How does a small helical protein hold on to a surface where greasy side chains lie next to acidic ones? It has to shield the hydrocarbon from water without leaving a buried carboxylate short of partners. That is the problem at this site on a pyridoxamine 5'-phosphate oxidase N-terminal domain-containing protein from Betaproteobacteria.

Target sequence: MSETTNFHSVISKLLGGQRIATLATVDDDGLPHASLVPFALLREQASLLIHVSALAPHFGYLKRQLQAAVLISKPETAGEEVHALPRLSIQADIEFIDRQSSDYAPARDAYVQRFPEAGFMTDLQDFAFVKIKPLSGRVVAGFGAARKLDQASLQAAIETS

Starting minibinder, 75 residues: MKKELTPEELQKMAEYLAYAAKWYRKKKGEDVPYEELLEMMKKMLKMLIIVVFGEPSVADKSQEELMKFVRKIIQ

Computed backbone of the complex, before any changes:
Amino acid sequence: MSETTNFHSVISKLLGGQRIATLATVDDDGLPHASLVPFALLREQASLLIHVSALAPHFGYLKRQLQAAVLISKPETAGEEVHALPRLSIQADIEFIDRQSSDYAPARDAYVQRFPEAGFMTDLQDFAFVKIKPLSGRVVAGFGAARKLDQASLQAAIETS
Amino acid sequence: MKKELTPEELQKMAEYLAYAAKWYRKKKGEDVPYEELLEMMKKMLKMLIIVVFGEPSVADKSQEELMKFVRKIIQ
């Protein structure tokens, strides 16, 4: 029996089914830094969206270097095989969304739709929305099932998630 | 290894939580049941920890201190 891996389906399930990602940034010493960030989808802009406190270390790192990587994976389940966990890695440009711009309200709405409990944070002046604009990536769907992704493939997957 | 919050971080988180309680009551009504508000405040704290610190691992003592504050302000 043959099986055909549907990478688009795997990407869509990760983007729609997972609500937290690992964010990779570069710290003040030029070293890699990793943090957990809740994320939403800006489908019409083919981007991911995070909400970041000015108190977070990665806020400053993102301000200094407007590039990052994102990893979204299925959670590990005790006793299950880990080498082929479905996962999506994204290389991205990032953009802070100006509160005065026409992009702000759509971002707030998308974030609060995914995280209704976070609505109060959007009133706080020391928080900012950051758009994560994909450039390239890689998806692992299972053992022996991996593929490099160009920008267009990532954008399409975000738009249809 | 869980992060222990500094006094400055604790104060800032408490300010956020005080606003969160006020915000939720404004949204749901001043007569929202205590247990509902408390459960929402627990969810809001967990979300704040991730958004503010980028990690879910904050020391139990720091979380309990914040929840003692929450229980005081919403009673």

All structures here are computed models, so every effect on binding is a prediction, not a measurement.

The binder's first helix lies against target Leu55, Phe120, Leu124 and Phe127, alongside Asp123 and Asp126. Its second helix also meets target Phe120 and reaches across Met121 to Pro38. In the following loop, binder Gly54 makes a backbone-to-backbone hydrogen bond with target Leu36. Each trial alters the template, meaning the best design so far, and is compared with it.

## Trial 1: Phenylalanine at 19

We begin with phenylalanine in place of binder Tyr19, a first-helix residue that rests on target Phe120, Asp123 and Leu124 and hydrogen-bonds to Asp123. With this substitution, the design likely ranks below the template as a binder.

The new ring touches the same three residues but cannot make the hydrogen bond. Since only a hydroxyl has been removed, that bond is the probable difference.

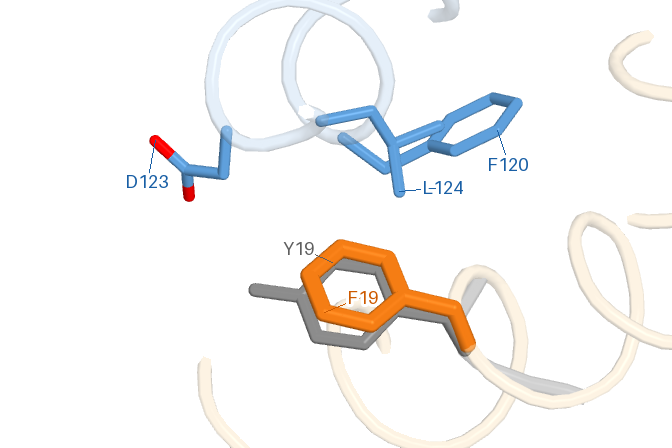
Phenylalanine (orange) in place of binder Tyr19 (gray), with target Phe120, Asp123 and Leu124 in blue. These views use one predicted model apiece and draw its polar contacts as dashes; the text goes by what most predictions agree on, which may be fewer bonds.

## Trial 2: Lysine at 19

Now put lysine in place of Tyr19, exchanging the ring that meets target Phe120, Asp123 and Leu124 for a flexible, charged chain. The modeled interaction loses a great deal of strength against the template.

One might hope for a salt bridge to target Asp123, but the lysine keeps only Leu124, and binder Val52 also loses target Phe127. Giving up both ring packing and the hydrogen bond probably explains the larger cost.

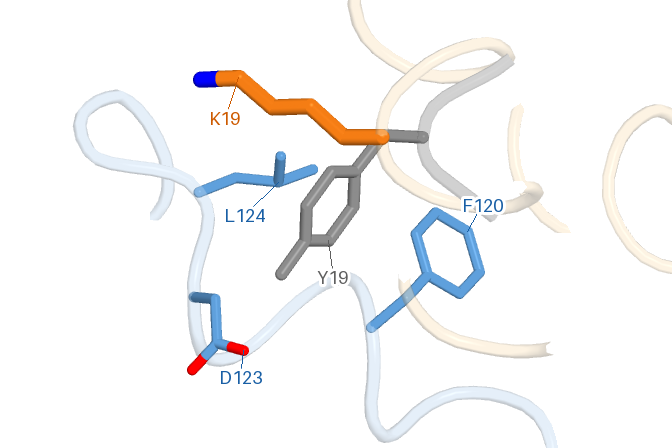
Lysine in place of binder Tyr19, with target Phe120, Asp123 and Leu124.

## Trial 3: Valine at 20

This trial puts valine in place of Ala20, whose methyl group on the binder's first helix touches target Phe120. In predicted binding, the advantage goes to the template by a wide margin.

The variant has no reliable bound arrangement, so its contacts cannot be read. Valine may be too bulky beside the target's ring, and its branched shape also suits a helix less well than alanine.

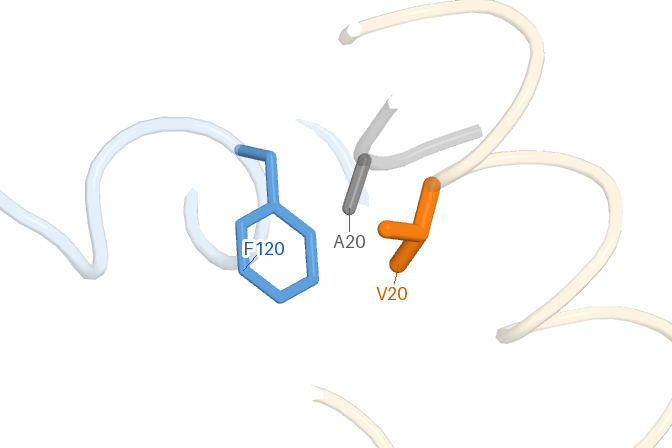
Valine in place of binder Ala20, with target Phe120.

## Trial 4: Positions 12 and 23

The first helix takes tyrosine in place of Lys12 and isoleucine in place of Trp23. The lysine lies against target Leu55, and the tryptophan covers target Gly119 and Phe120. With this pair, the design likely ranks far below the template as a binder.

Its placement on the target becomes uncertain. Glycine leaves a flat patch that a broad indole can cover, and isoleucine may be a poor substitute, but the two substitutions cannot be judged separately.

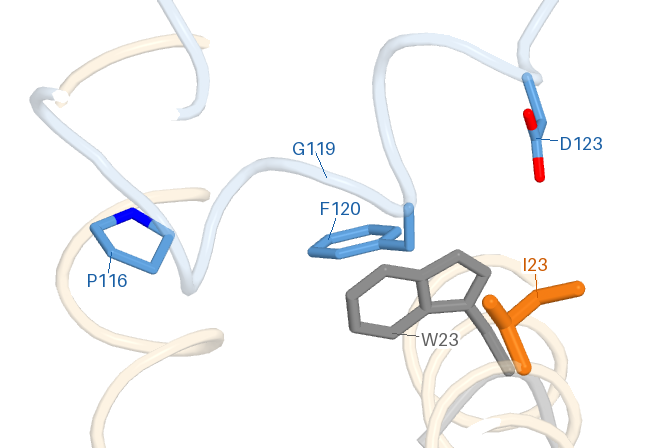
Isoleucine in place of binder Trp23, overlaid on the template's pose, with target Pro116, Gly119, Phe120 and Asp123.

## Trial 5: Positions 48 and 56

Next come glutamine in place of Leu48 and aspartate in place of Pro56. The leucine, on the second helix, contacts target Phe120 and Met121, while the loop proline contacts target Leu36. The variant's interaction is predicted to be much weaker than the template's.

No trustworthy complex emerges. Burying an amide among nonpolar side chains costs hydrogen bonds to water, which could account for the result, though the loop substitution may contribute.

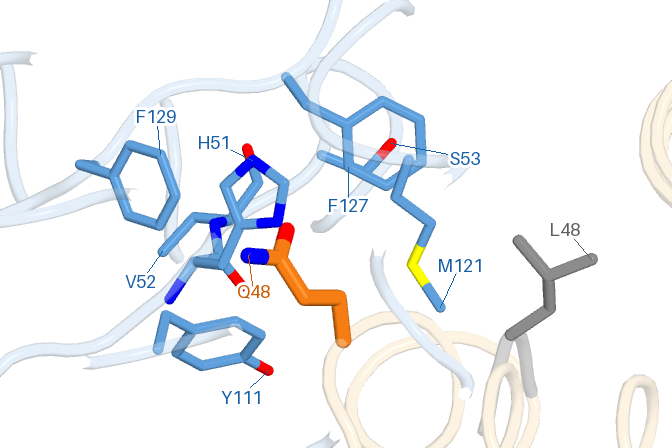
Glutamine in place of binder Leu48, overlaid on the template's pose, with target residues including Tyr111, Met121 and Phe127.

## Trial 6: Positions 44 and 50

The second helix receives tyrosine in place of Met44, which touches target Phe120, and phenylalanine in place of Ile50, which touches target Ile20 and Pro38. In computed binding, variant versus template is a tie, and the template stays.

Both rings keep those partners, and Phe50 adds target Leu36. However, binder Met47 loses target Pro38 and Phe115, and binder Val51 loses Pro38 too. The added bulk seems to redistribute packing without improving it.

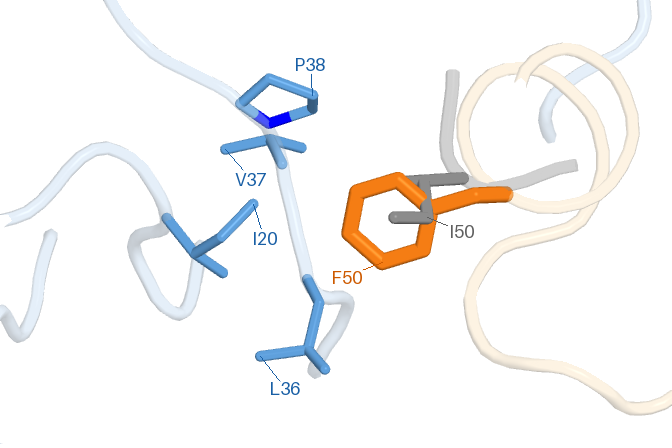
Phenylalanine in place of binder Ile50, with target Ile20, Leu36, Val37 and Pro38.

## Trial 7: Positions 51 and 56

Consider glutamine in place of Val51, with tryptophan in place of Pro56. The valine sits against target Pro38, Met121 and Phe127, and the proline against target Leu36. With both substitutions, the binder likely ranks alongside the template, and neither is kept.

Gln51 loses target Phe127 but hydrogen-bonds to target Tyr111 and the backbone of His51. Trp56 reaches target Ile20 as well as Leu36. The amide may be tolerated because it finds polar partners, or the tryptophan may offset a loss.

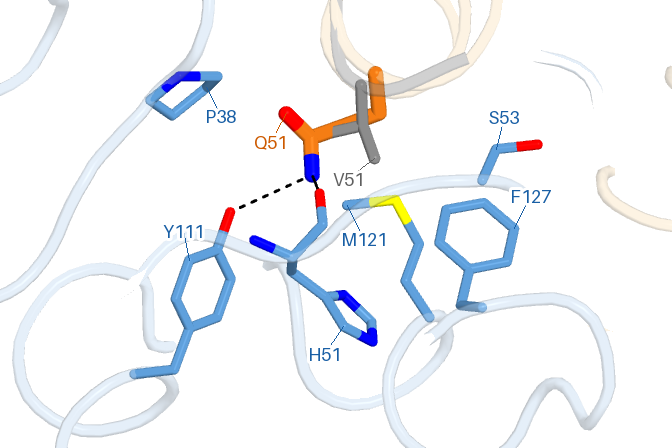
Glutamine in place of binder Val51, with target Pro38, His51, Ser53, Tyr111, Met121 and Phe127.

## Trial 8: Aspartate at 46

Aspartate in place of Lys46 reverses a charge on the binder's second helix, at a position with no lasting target contact. The predicted interaction gains strength over the template, and this variant becomes the new template.

Asp46 makes no lasting contact either, so the contacts do not explain the gain. A change in the binder's own charge balance is one possibility.

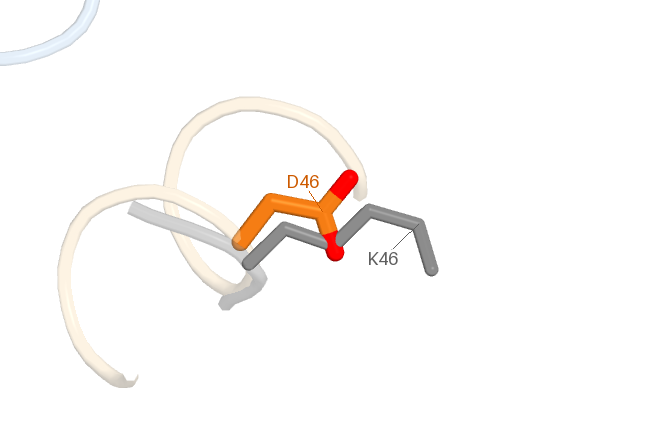
Aspartate in place of binder Lys46, with no target residue near enough to draw.

## Trial 9: Glutamate at 40

On the same helix, we put glutamate in place of Met40, which leans on target Glu117. In predicted binding, the advantage goes to the variant, so Glu40 joins Asp46 in the template.

The glutamate has no persistent target partner, and binder Ile50 loses a contact it had with target Leu36. These losses offer no explanation, although a position facing water may simply suit a charged side chain better.

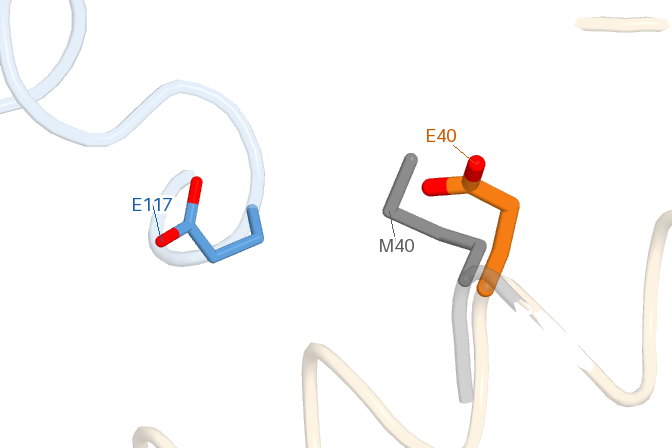
Glutamate in place of binder Met40, with target Glu117.

## Trial 10: Positions 47 and 56

Here leucine in place of Met47 accompanies lysine in place of Pro56. The methionine nestles among target Pro38, Tyr111, Phe115, Glu117, Ala118 and Met121, and the proline meets target Leu36. With these substitutions, the binder likely ranks above the template, and both are carried forward.

Leu47 keeps all those partners except Tyr111, and Lys56 still meets Leu36. Binder Leu48 gains target Phe127, and binder Ile50 regains target Leu36. The second helix may be seated more snugly, but neither substitution can take the credit alone.

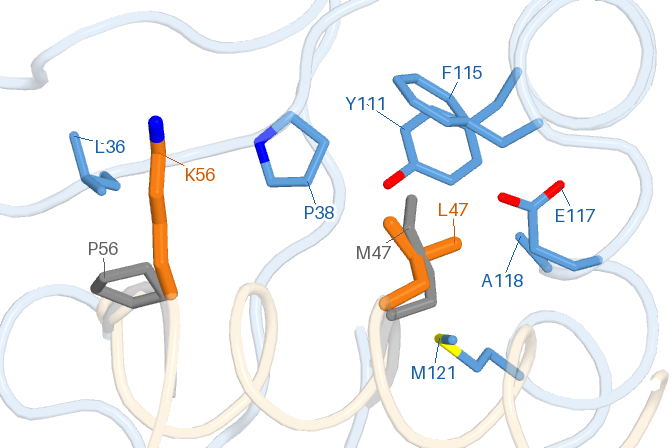
Leucine in place of binder Met47 and lysine in place of Pro56, with target residues including Leu36, Pro38, Phe115 and Met121.

## Trial 11: Positions 21 and 61

We try valine in place of Ala21 on the first helix and glutamate in place of Lys61 on the third. Neither original residue consistently touches the target. The modeled interaction keeps about the strength of the template, which is retained.

The new residues also stay clear of the target. Valine is therefore tolerated one step from binder Ala20, presumably because position 21 need not fit against target Phe120.

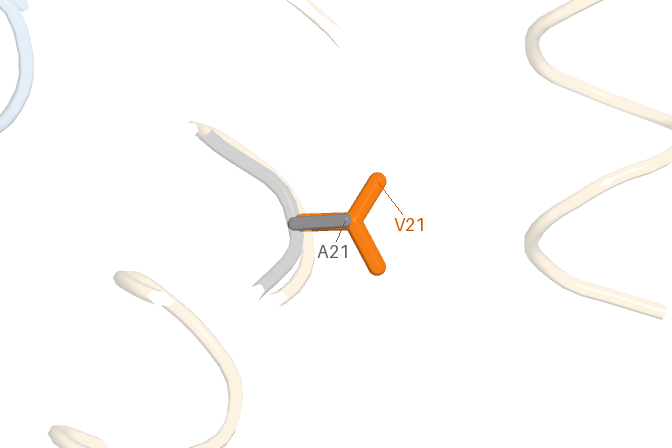
Valine in place of binder Ala21, with no target residue close enough to show.

## Trial 12: Valine at 55

Valine in place of Glu55 removes a charge from the binder's loop, where the glutamate has no regular target partner. The comparison of predicted binding is a tie, leaving the template unchanged.

The valine only grazes target Leu36, probably burying too little surface to matter.

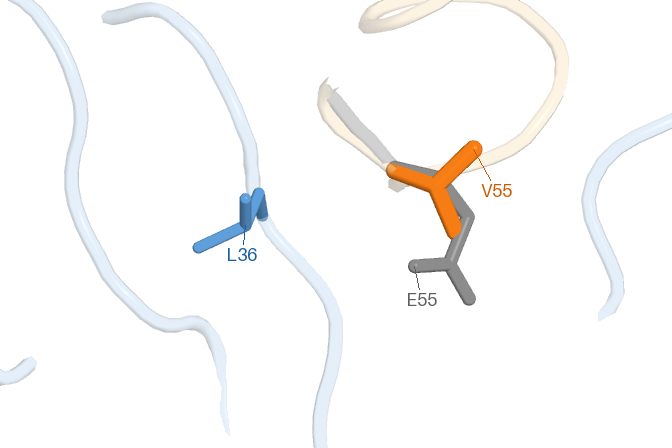
Valine in place of binder Glu55, with target Leu36.

## Trial 13: Positions 19 and 61

This variant combines lysine in place of Tyr19 with glutamate in place of Lys61. The tyrosine rests on target Phe120 and Leu124 and bonds to Asp123, while Lys61 has no stable target contact. With this pair, the binder likely ranks below the template.

Lys19 merely brushes target Phe120 and Leu124, and Glu61 remains off the interface. Trial 2 points to the missing tyrosine as the cause. The predicted loss is smaller here, but the template also differs, so we cannot credit Glu61.

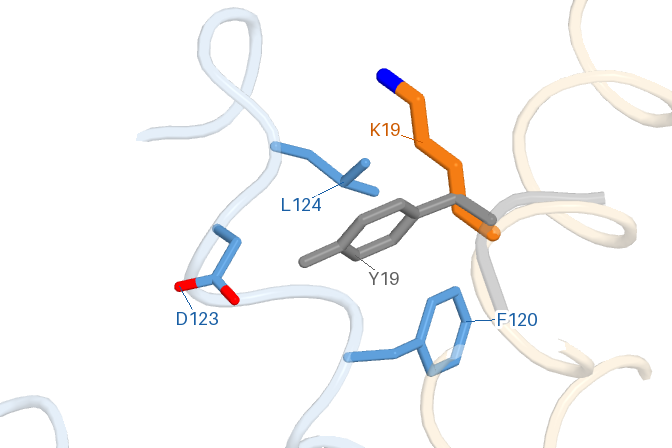
Lysine in place of binder Tyr19, beside target Phe120, Asp123 and Leu124.

## Trial 14: Positions 19 and 23

Take glutamine in place of Tyr19 and leucine in place of Trp23. Together, the two rings cover target Gly119, Phe120, Asp123 and Leu124. The computed interaction loses much of its strength against the template.

Gln19 retains only target Leu124, and Leu23 only target Phe120. Binder Tyr16 loses its packing and hydrogen bond with target Asp126, and binder Met44 loses target Glu117, although binder Phe53 picks up target Leu55. Removing both rings appears to loosen the first helix's hold beyond the substituted positions.

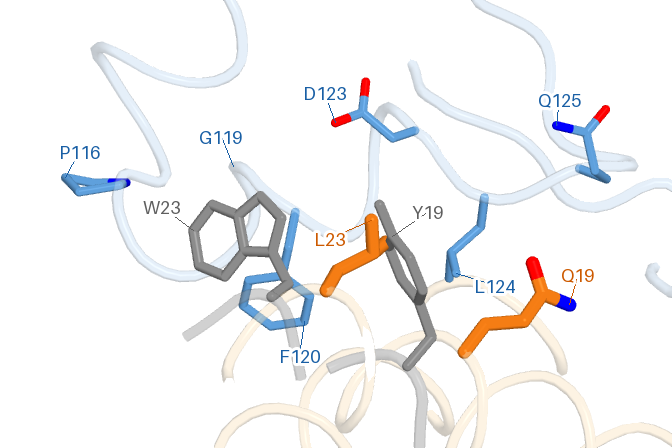
Glutamine in place of binder Tyr19 and leucine in place of Trp23, with target residues including Gly119, Phe120, Asp123 and Leu124.

## Trial 15: Positions 21 and 62

Valine in place of Ala21 is now paired with asparagine in place of Ser62, on the binder's third helix. Neither original residue has a lasting target contact. Predicted binding comes out level, so the template stands.

Neither replacement engages the target. Binder Met44 loses target Glu117, which suggests that this contact contributes little by itself.

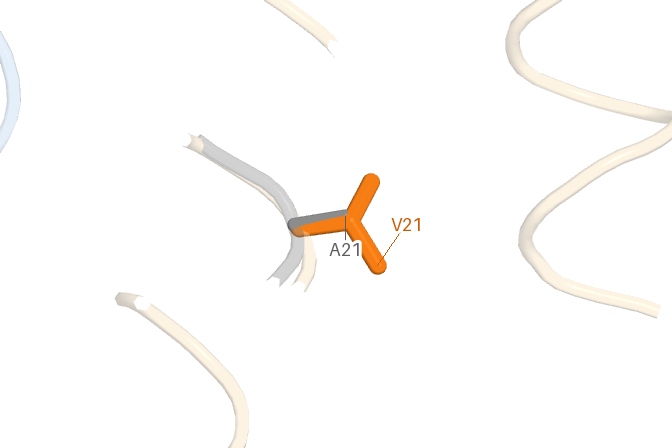
Valine in place of binder Ala21, with no target residue within drawing range.

## Trial 16: Proline at 48

We put proline in place of Leu48, which now contacts target Phe120, Met121 and Phe127. With this substitution, the design likely ranks far below the template as a binder.

The variant cannot be placed on the target with confidence. Proline lacks both leucine's reach and the backbone NH needed for helical hydrogen bonding, so packing and helix shape may both suffer.

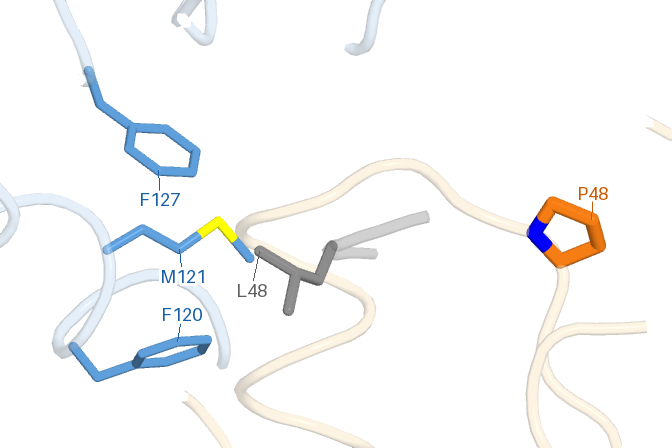
Proline in place of binder Leu48, overlaid on the template's pose, with target Phe120, Met121 and Phe127.

## Trial 17: Positions 19 and 43

Phenylalanine in place of Tyr19 comes with arginine in place of Lys43. The tyrosine meets target Phe120, Asp123 and Leu124, while the lysine just skims target Glu117. The interaction is expected to lose strength against the template.

Phe19 preserves the packing but lacks the hydrogen bond, and Arg43 still only skims Glu117. Binder Trp23 gains a hydrogen bond to target Asp123, apparently not enough to compensate. This agrees with the value of the hydroxyl inferred in trial 1.

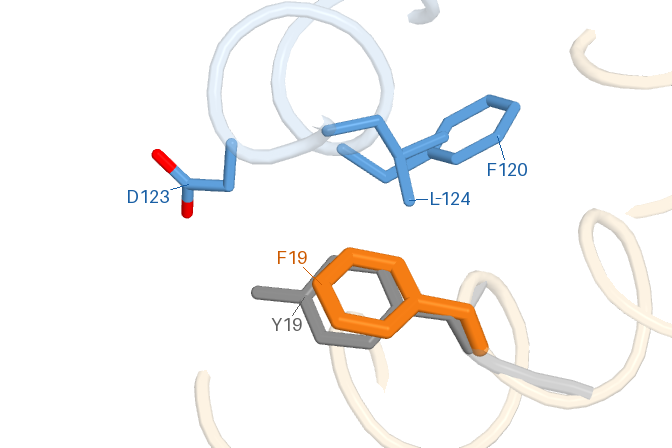
Phenylalanine in place of binder Tyr19, beside target Phe120, Asp123 and Leu124.

## What the predictions favor

The best design is the template from trial 10, predicted to bind far better than the start. It carries glutamate in place of Met40, aspartate in place of Lys46, leucine in place of Met47 and lysine in place of Pro56.

Final sequence: MKKELTPEELQKMAEYLAYAAKWYRKKKGEDVPYEELLEEMKKMLDLLIIVVFGEKSVADKSQEELMKFVRKIIQ

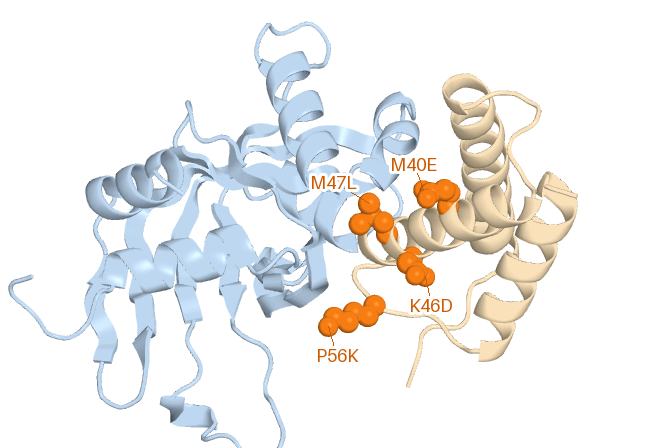
The final complex, with the target pale blue, the binder pale orange and side chains that differ from the start as orange spheres.

This complex is modeled with confidence. On the binder's first helix, the predictions favor aromatic side chains around a small Ala20. Tyr19 has the strongest support, since every variant lacking it fares worse: its ring covers target Phe120 and Leu124 while its hydroxyl satisfies Asp123. Binder Trp23 covers target Gly119 and Phe120, though it is never changed alone. Target Asp126 takes a salt bridge from binder Lys12 and a hydrogen bond from the untested Tyr16.

On the second helix, the favored face is aliphatic. Binder Leu47, Leu48, Ile50, Val51 and Val52 spread over the patch around target Pro38, Met121 and Phe127, with Gly54's backbone bond to target Leu36 just beyond. Larger rings at 44 and 50 bring no predicted gain together, nor does glutamine at 51 with tryptophan at 56. Acidic residues are favored at binder positions 40 and 46, for reasons the contacts do not reveal.

The predictions argue against losing the ring or hydroxyl at binder position 19, crowding position 20 with valine, or putting proline at 48. On the weaker evidence of paired substitutions, they also discourage a smaller aliphatic residue at 23 and a polar one at 48.